Mutations in an antibody Fv modelled against a Bradyrhizobium GIY-YIG nuclease family protein

The target is a GIY-YIG nuclease family protein from Bradyrhizobium, possibly a single domain of it. The site spans helical surfaces, neighbouring strands and several loops. All structures and binding outcomes here are computed predictions, with no affinity measurements behind them.

Target sequence: MPPYHQRDLQRQSEVPGPLVYLISTDNPEFVKIGFTTRLEGRLKSLQTASHVEPTVHLTIPGTVSLERELHRRFEAARYNREWFRLTEEIKTFIAAEGRG

Starting Fv: VH: DVQLQESGPSLVKPSQTLSLTCSVTGDSIRSQYWSWIRKFPGNRLEYMGYVLRSGITVYNPSLKSRISITRDTSKNQYYLDLNSVTTEDTATYYCANLNKFYWGQGTLVTVSA VL: DIVLTQSPATLSVTPGNSVSLSCRASQSVDNYLHWYQQKSHESPRLLIKAASERLSGIPSRFSGSGSGTDFTLSINSVETEDFGMYFCQQYYSGPITFGGGTKLEIK

Backbone model:
């Protein structure tokens, strides 16, 4: 499953709006499913906390309603709060949404 | 150029299911996010819901128990089903992509006995 | 849900005069607010995205301002093709919602 690259972040910055993101940091077996209105600031915060450059698997235009739906759908993979095990189900979702 | 066209019945009886089709040309339906919006008499607009590239749907909570949005990627179409309609569901229904600002022309559906 | 209250509901204007249309949100939507125009028998047309960014091809007499809860669409020197409905739309939180609209009509 290819991670979301910096070029994709640049294209996303040209589209106004809040985003739902799936991002890994120091442990690639886990993914954070979160919401932000400022992706660049969120990435900097995650890098500061983890001391690694985050891997952006996916960003999707959406509000907290989309974040809530993904949390519900992937509940079985939840590790804690906003962190989920990067299961085959989630990898399949990332691949399907990343085409486009 | 991308074009969206709604189709379906113009009259539906109360308690029935309102079913509409959006036919998309000029883009693959799988590569975008596609939504339904309706405009009531009196010009009030309501966002109904949308479908992601993966097929996951996100619905307006006010409609969640009644609404279903589905796709047929081989036909490049997506659909709205709204169950158990009442006269309050009389509206002009639009298919749309609000990220690219594509709108269909709209189709008036009247719910009447 | 975030409620968008547009005022006035109807605005009568003589062509050549300037008008301002108000959209007030029930909570902050930052700058994630769009303005649409909808003429009779047409689909909505996006005029202004993200509170203030006029789309290519939209006449410069249209401008948007505001952030947070208070937003304004200004039309400087209204022309006859400008009459119709105007809606604001937020895409910040919850379900996407629209304002009730302002009808711009000839005086």
């Amino acid at each position: 499953m290819p991670p979301y690259h910096q070029r994709d972040l640049q294209r996303q910055s040209e589209v106004p709006g809040p985003l739902v993101y799936l991002i890994s940091t120091d442990n690639p077996e886990f993914v954070k499913i979160g919401f932000t209105t400022r992706l660049e600031g969120r990435l900097k915060s995650l890098q500061t906390a983890s001391h690694v450059e985050p891997t952006v698997h996916l960003t999707i235009p959406g509000t907290v309603s989309l974040e809530r739906e993904l949390h519900r759908r992937f509940e079985a993979a939840r590790y804690n709060r906003e962190w989920f095990r990067l299961t085959e189900e989630i990898k399949t979702f990332i691949a399907a949404e990343g085409r486009g | 150029d991308v074009q969206l066209q709604e189709s379906g019945p113009s009259l539906v009886k109360p308690s029935q299911t309102l079913s509409l089709t959006c036919s998309v040309t000029g883009d693959s339906i799988r590569s975008q996010y596609w939504s339904w919006i309706r405009k009531f008499p009196g010009n009030r607009l309501e966002y109904m819901g949308y479908v992601l590239r993966s097929g996951i749907t996100v619905y307006n909570p006010s409609l969640k128990s009644r609404i279903s949005i589905t796709r047929d990627t081989s036909k490049n179409q997506y659909y709205l089903d709204l169950n158990s309609v009442t006269t309050e569901d009389t509206a002009t229904y639009y298919c749309a992509n609000l990220n690219k600002f594509y709108w269909g022309q709209g189709t008036l559906v009247t719910v009447s006995a | 849900d975030i409620v968008l209250t547009q005022s006035p509901a109807t605005l009568s204007v003589t062509p050549g005069n300037s008008v301002s249309l108000s959209c007030r949100a029930s909570q902050s939507v930052d700058n994630y607010l769009h303005w649409y125009q909808q003429k009779s028998h047409e689909s909505p047309r996006l005029l202004i995205k993200a509170a203030s960014e006029r789309l290519s091809g939209i006449p410069s007499r249209f401008s948007g301002s505001g952030s947070g809860t208070d937003f304004t669409l200004s039309i400087n020197s209204v022309e006859t093709e400008d009459f119709g409905m105007y809606f604001c739309q937020q895409y910040y939180s919850g379900p996407i919602t629209f304002g009730g609209g302002t009808k711009l009509e000839i005086k």

Numbering is sequential along each chain. The prefixes H: and L: mark the binder's heavy and light chains, and unprefixed residues belong to the target. Initially, CDR-H2 lies against the helical residues Leu66, Leu70, Arg73, Phe93 and Glu97, CDR-H1 covers Ile60 and Pro61, and the light chain meets Gly17, Pro18, Thr37 and Thr63. Each variant is built on and compared with the incumbent, the best design so far.

With H:Y33R in CDR-H1, the modelled interaction gets stronger. The tyrosine packs against Ile60 and Pro61, whereas the arginine rests on Pro61 and hydrogen-bonds to its backbone. Packing on Ile60 is lost, as is that of H:Leu52 on Leu66. Arginine probably suits this strand because its long stem can lie against the proline while its tip donates to the carbonyl. This variant becomes the incumbent.

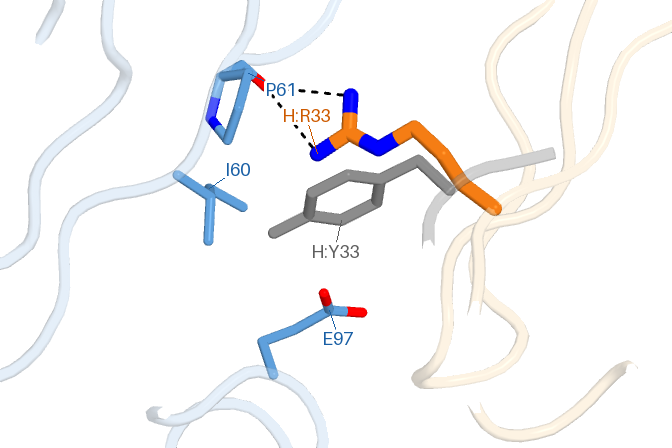
H:Y33R beside Ile60, Pro61 and Glu97, with the old side chain gray, the new one orange and target residues blue. The close-ups each come from a single predicted structure, whose polar contacts are dashed; the text goes by what most predictions agree on, which may be fewer bonds.

H:R33N underperforms by a wide margin in silico. Asparagine keeps neither the hydrogen bond nor the packing at Pro61 and finds no lasting partner. It is polar but presumably too short to reach, and H:Arg33 stays.

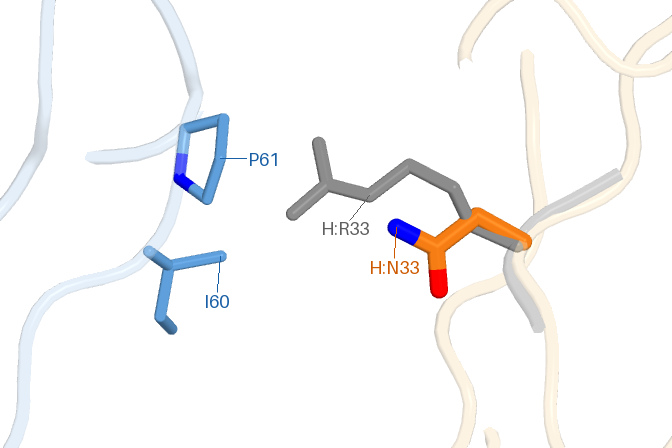
H:R33N with Ile60 and Pro61.

Combining H:S54Q in CDR-H2 with H:N99W in CDR-H3 is expected to hurt badly. In the incumbent, H:Ser54 fits against Phe93 and Glu97 and hydrogen-bonds to Glu97 through both side chain and backbone, while H:Asn99 only grazes Pro61. The variant cannot be placed reliably on the target, so its contacts are unknown. Either larger residue might crowd the interface, and neither is kept.

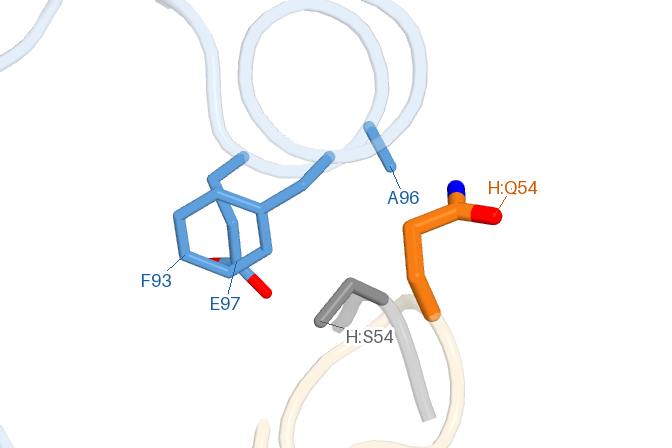
H:S54Q near Phe93, Ala96 and Glu97, with the variant overlaid on the earlier design's pose.

The modelled interaction is also much weaker with H:S54R and H:I56Q together. These remove the serine hydroxyl at Glu97 and the isoleucine that leans on Arg73 and Phe93, and again no dependable binding arrangement emerges. Both pairs enlarge H:Ser54, which suggests that space there is tight, but neither isolates that change. The incumbent stands.

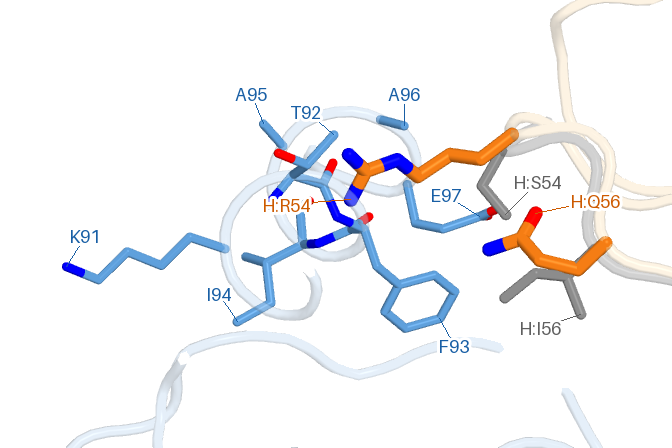
H:S54R and H:I56Q near target residues Lys91 to Glu97, with the variant overlaid on the earlier design's pose.

L:Y92L in CDR-L3 outperforms the incumbent in silico and replaces it. The tyrosine sits against Thr37, while leucine brushes Pro18, Phe35, Thr37 and Thr63. The hydrogen bond from L:Tyr32 to the Thr37 backbone disappears. These contacts do not readily explain the gain, although a smaller aliphatic group may fit this partly hydrophobic patch more easily.

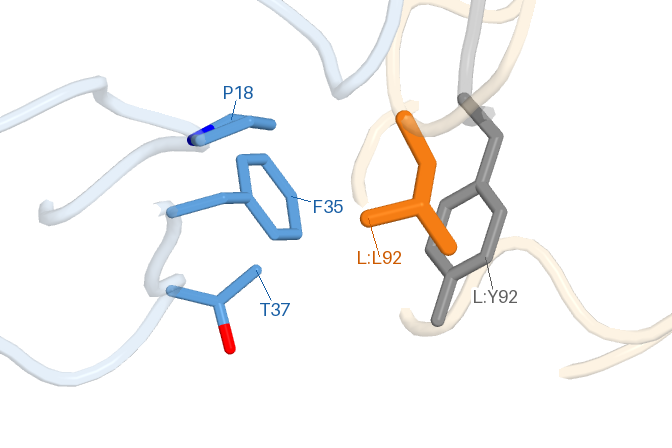
L:Y92L with Pro18, Phe35 and Thr37.

Pairing H:R33K with H:Y50M makes the modelled interaction much weaker. Lysine retains the hydrogen bond to the Pro61 backbone but not the packing. In CDR-H2, methionine loses the slight contact that H:Tyr50 has with Leu66. Keeping a positive charge and the hydrogen bond does not rescue this pair, but the loss cannot be assigned to either mutation. Both are dropped.

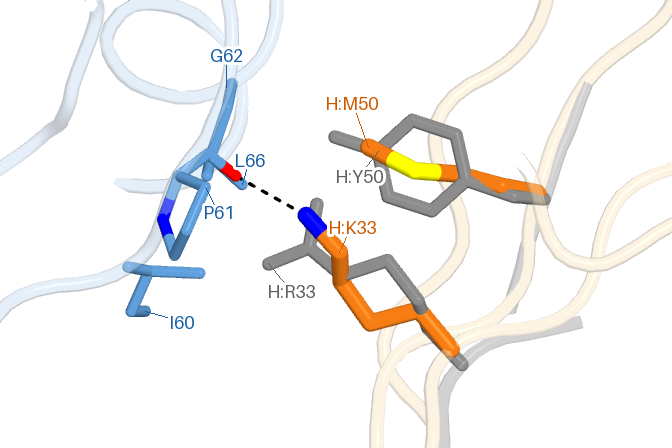
H:R33K and H:Y50M with Ile60, Pro61, Gly62 and Leu66.

H:T57Y in CDR-H2 is expected to hurt. The threonine only skims Glu69, while the tyrosine's backbone hydrogen-bonds to Arg73, and H:Arg53 gains contact with Gly100. However, H:Arg33 no longer packs against Pro61, nor H:Val58 against Ser65. The bulky ring may shift the heavy chain at a cost that outweighs the new bond, and the threonine stays.

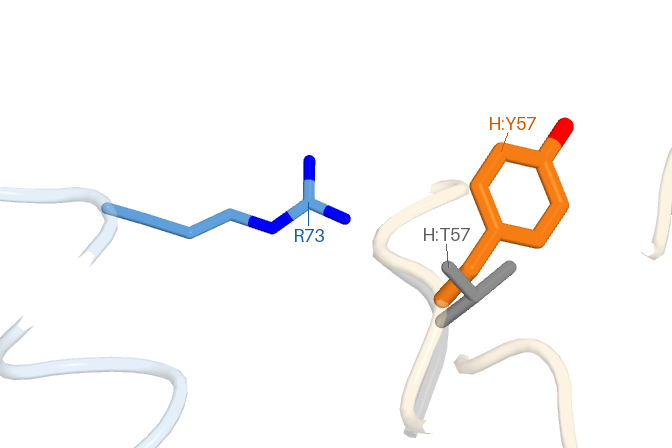
H:T57Y with Arg73.

L:Y32F in CDR-L1 leaves the modelled interaction essentially unchanged. Both rings lie against Gly17, Pro18 and Thr37, so the aromatic surface seems to matter more than the hydroxyl in this incumbent. The tyrosine is retained.

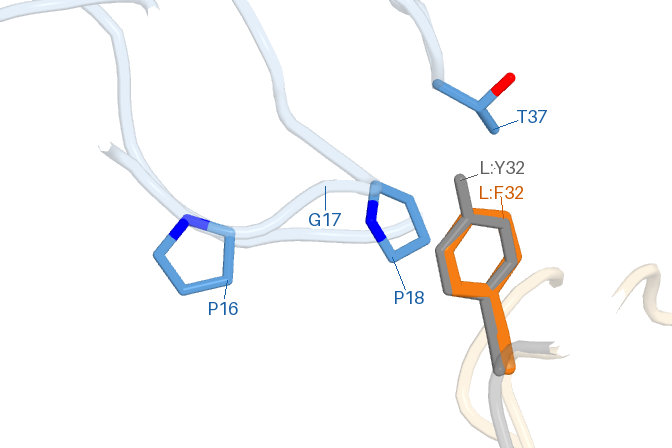
L:Y32F with Pro16, Gly17, Pro18 and Thr37.

In CDR-L2, L:S56T performs about as well as the incumbent in silico. The serine touches Tyr4, near the target's N-terminus, and threonine has no persistent contact. That peripheral interaction apparently contributes little, and the mutation is not adopted.

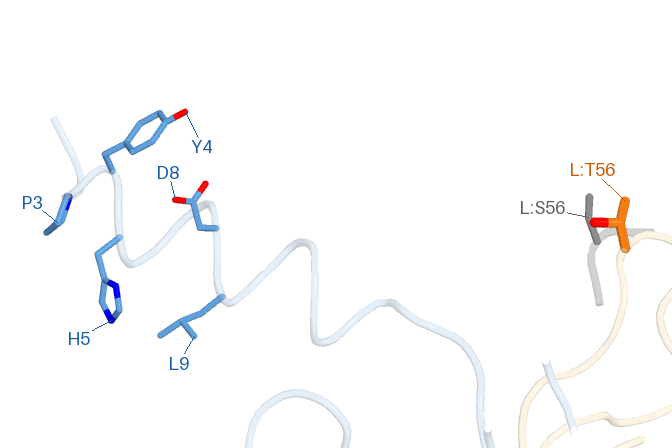
L:S56T with Pro3, Tyr4, His5, Asp8 and Leu9.

H:R33I underperforms in silico. Isoleucine cannot hydrogen-bond through its side chain, and it trades the arginine's hold on Pro61 for a glancing contact with Ile60. H:Leu52 gains packing on Ile60 and Phe93, but H:Arg53 loses its bond to the Glu97 backbone and H:Arg30 comes close to the similarly charged Arg99. The added hydrophobic contact does not appear to compensate, so arginine remains.

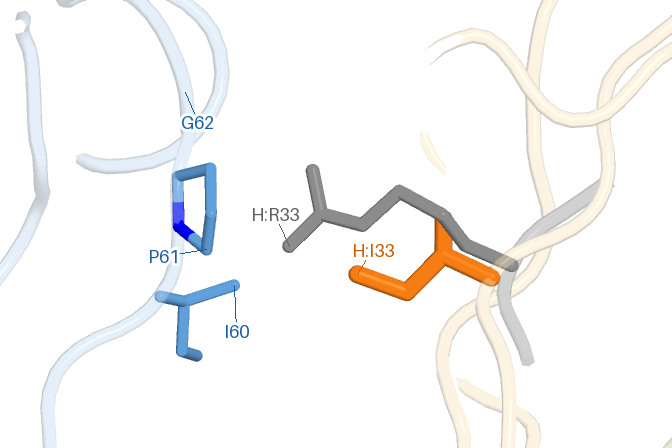
H:R33I with Ile60, Pro61 and Gly62.

The modelled interaction gets weaker with H:R33Q. Glutamine still hydrogen-bonds to the Pro61 backbone but does not pack against the residue. New contacts of H:Leu52 with Leu66, H:Ser54 with Ala96 and L:Leu92 with Phe35 do not make up the difference. The incumbent keeps arginine, whose advantage plausibly lies in bonding and packing at once.

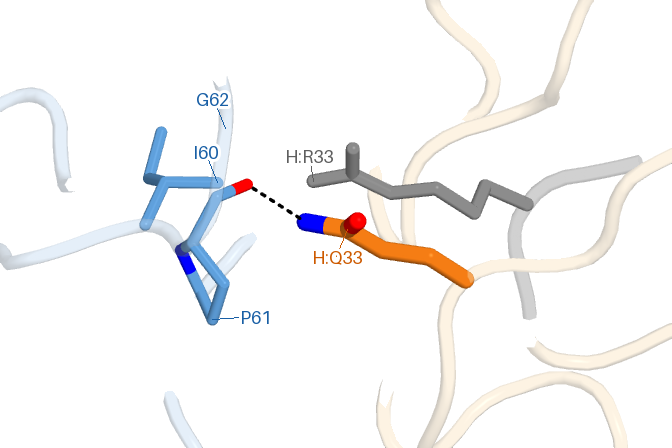
H:R33Q with Ile60, Pro61 and Gly62.

L:E53L in CDR-L2 is expected neither to help nor to hurt. The glutamate has no stable partner in the incumbent, while leucine settles against Gln12. A nonpolar contact with this polar residue seems to add little, and the glutamate is kept.

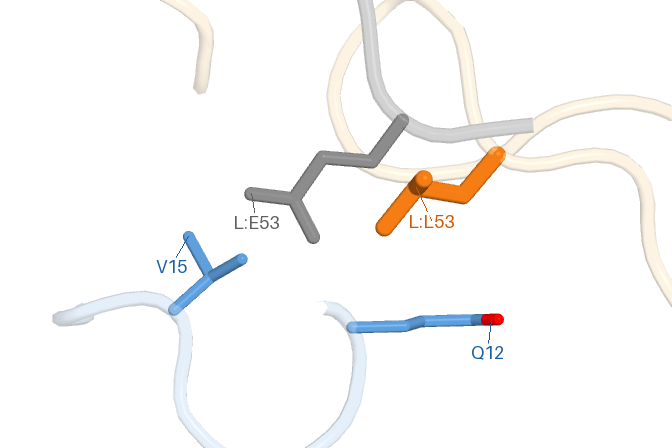
L:E53L with Gln12 and Val15.

H:L52V in CDR-H2 greatly weakens the modelled interaction. Leucine and valine both pack against Glu97, so the contacts do not account for the loss. A shorter, beta-branched side chain might fill the space less well or disturb the loop. Leucine stays.

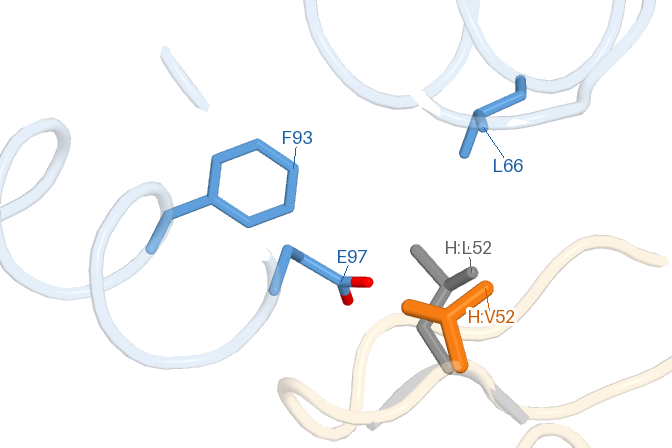
H:L52V with Leu66, Phe93 and Glu97.

At the next CDR-H2 position, H:R53S is expected to hurt and is set aside. The residue's own backbone still hydrogen-bonds to Glu97, but serine loses the arginine's packing on Glu97 and its bond to that residue's backbone. A long, positive side chain probably suits this helix end, where carbonyls are exposed beside an acidic residue.

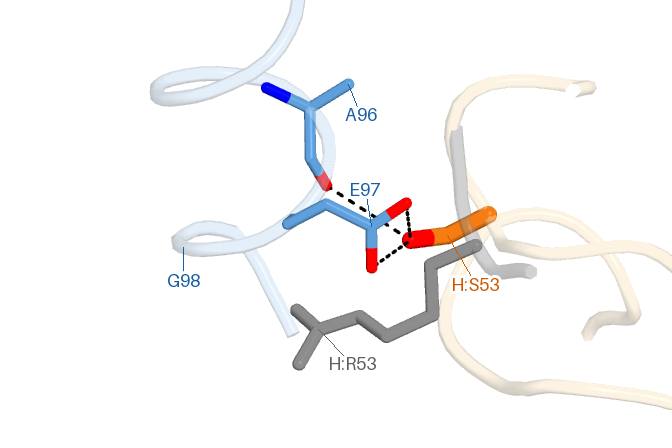
H:R53S with Ala96, Glu97 and Gly98.

H:R53K together with L:N31P strengthens the modelled interaction. Lysine preserves the arginine's contacts with Glu97 and also hydrogen-bonds to the Arg99 backbone. In CDR-L1, proline lightly touches Val15, where asparagine has no regular contact. Nearby, L:Ala50 now packs against Val15, and L:Glu53 and L:Tyr32 hydrogen-bond to the backbones of Val15 and Pro16, respectively. Proline may stiffen its loop in a helpful shape, but the credit cannot be divided between the mutations. Both enter the new incumbent.

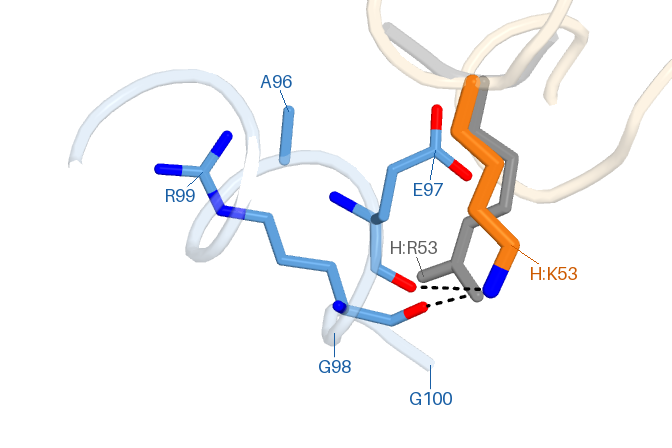
H:R53K with target residues Ala96 to Gly100.

The combination of L:P31L and L:G94A underperforms in silico. Leucine gives up the proline's touch on Val15. In CDR-L3, alanine loses the hydrogen bond from the glycine backbone to Thr63 and only grazes Thr63 and Ser65. H:Val58 also comes away from Ser65 and Glu69, and H:Arg30 approaches Arg99, another positive residue. Proline and glycine both shape loops, so either replacement could be responsible, and neither is carried forward.

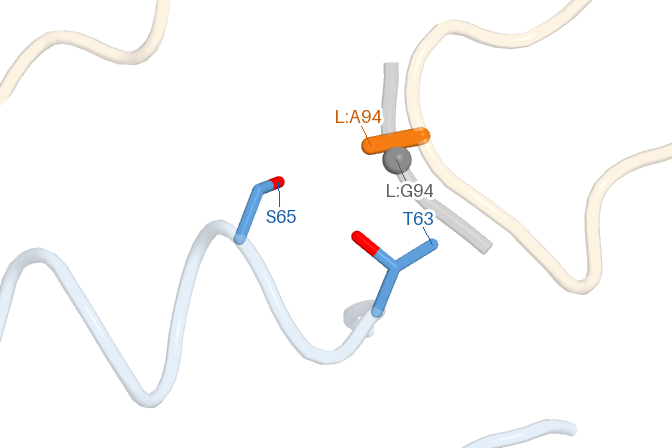
L:G94A with Thr63 and Ser65.

L:L92W is expected to hurt. Tryptophan exchanges the leucine's light contacts with Pro18, Phe35, Thr37 and Thr63 for packing on Thr37 alone, and L:Glu53 loses its bond to the Val15 backbone. As with the original tyrosine, a large ring appears to fit less well than leucine, which is retained.

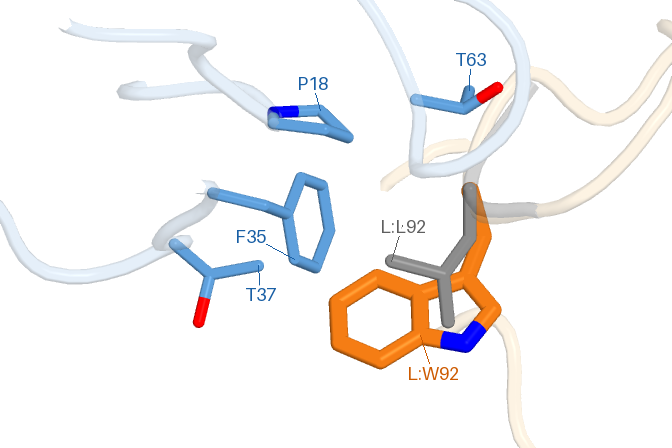
L:L92W with Pro18, Phe35, Thr37 and Thr63.

The best design overall carries H:Y33R, H:R53K, L:N31P and L:Y92L. It far outperforms the starting Fv in silico, and its interface is predicted with confidence.

Final Fv: VH: DVQLQESGPSLVKPSQTLSLTCSVTGDSIRSQRWSWIRKFPGNRLEYMGYVLKSGITVYNPSLKSRISITRDTSKNQYYLDLNSVTTEDTATYYCANLNKFYWGQGTLVTVSA VL: DIVLTQSPATLSVTPGNSVSLSCRASQSVDPYLHWYQQKSHESPRLLIKAASERLSGIPSRFSGSGSGTDFTLSINSVETEDFGMYFCQQYLSGPITFGGGTKLEIK

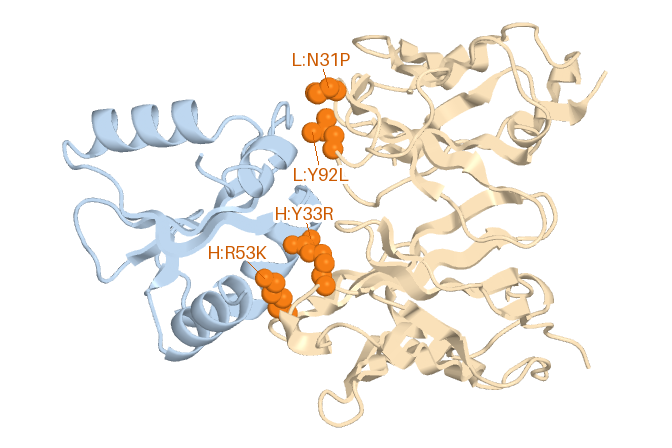
The whole final complex, with the target pale blue, the binder pale orange and side chains that differ from the start as orange spheres.

For this target, the predictions favor long hydrogen-bond donors that reach exposed backbone while packing alongside it. Arginine at H:33 does this at Pro61, and lysine or arginine at H:53 does it at Glu97. The rest of CDR-H2 covers the helices, with leucine at H:52 and a small serine at H:54 against Glu97, isoleucine at H:56 against Arg73 and Phe93, and valine at H:58 against Ser65, Leu66 and Glu69. On the light chain, the predictions favor leucine at L:92, while aromatic rings at L:32 and L:91 cover Pro18. Proline at L:31 near Val15 and glycine at L:94 near Thr63 are also preferred, though they are changed only in pairs.

The predictions argue against shorter or purely hydrophobic side chains at H:33, valine at H:52, serine at H:53, tyrosine at H:57 and large aromatics at L:92. Enlarging H:54 looks risky, on the evidence of paired mutations alone. An extra contact is not enough to improve the modelled interaction, particularly when it comes at the expense of those at Pro61 or Glu97.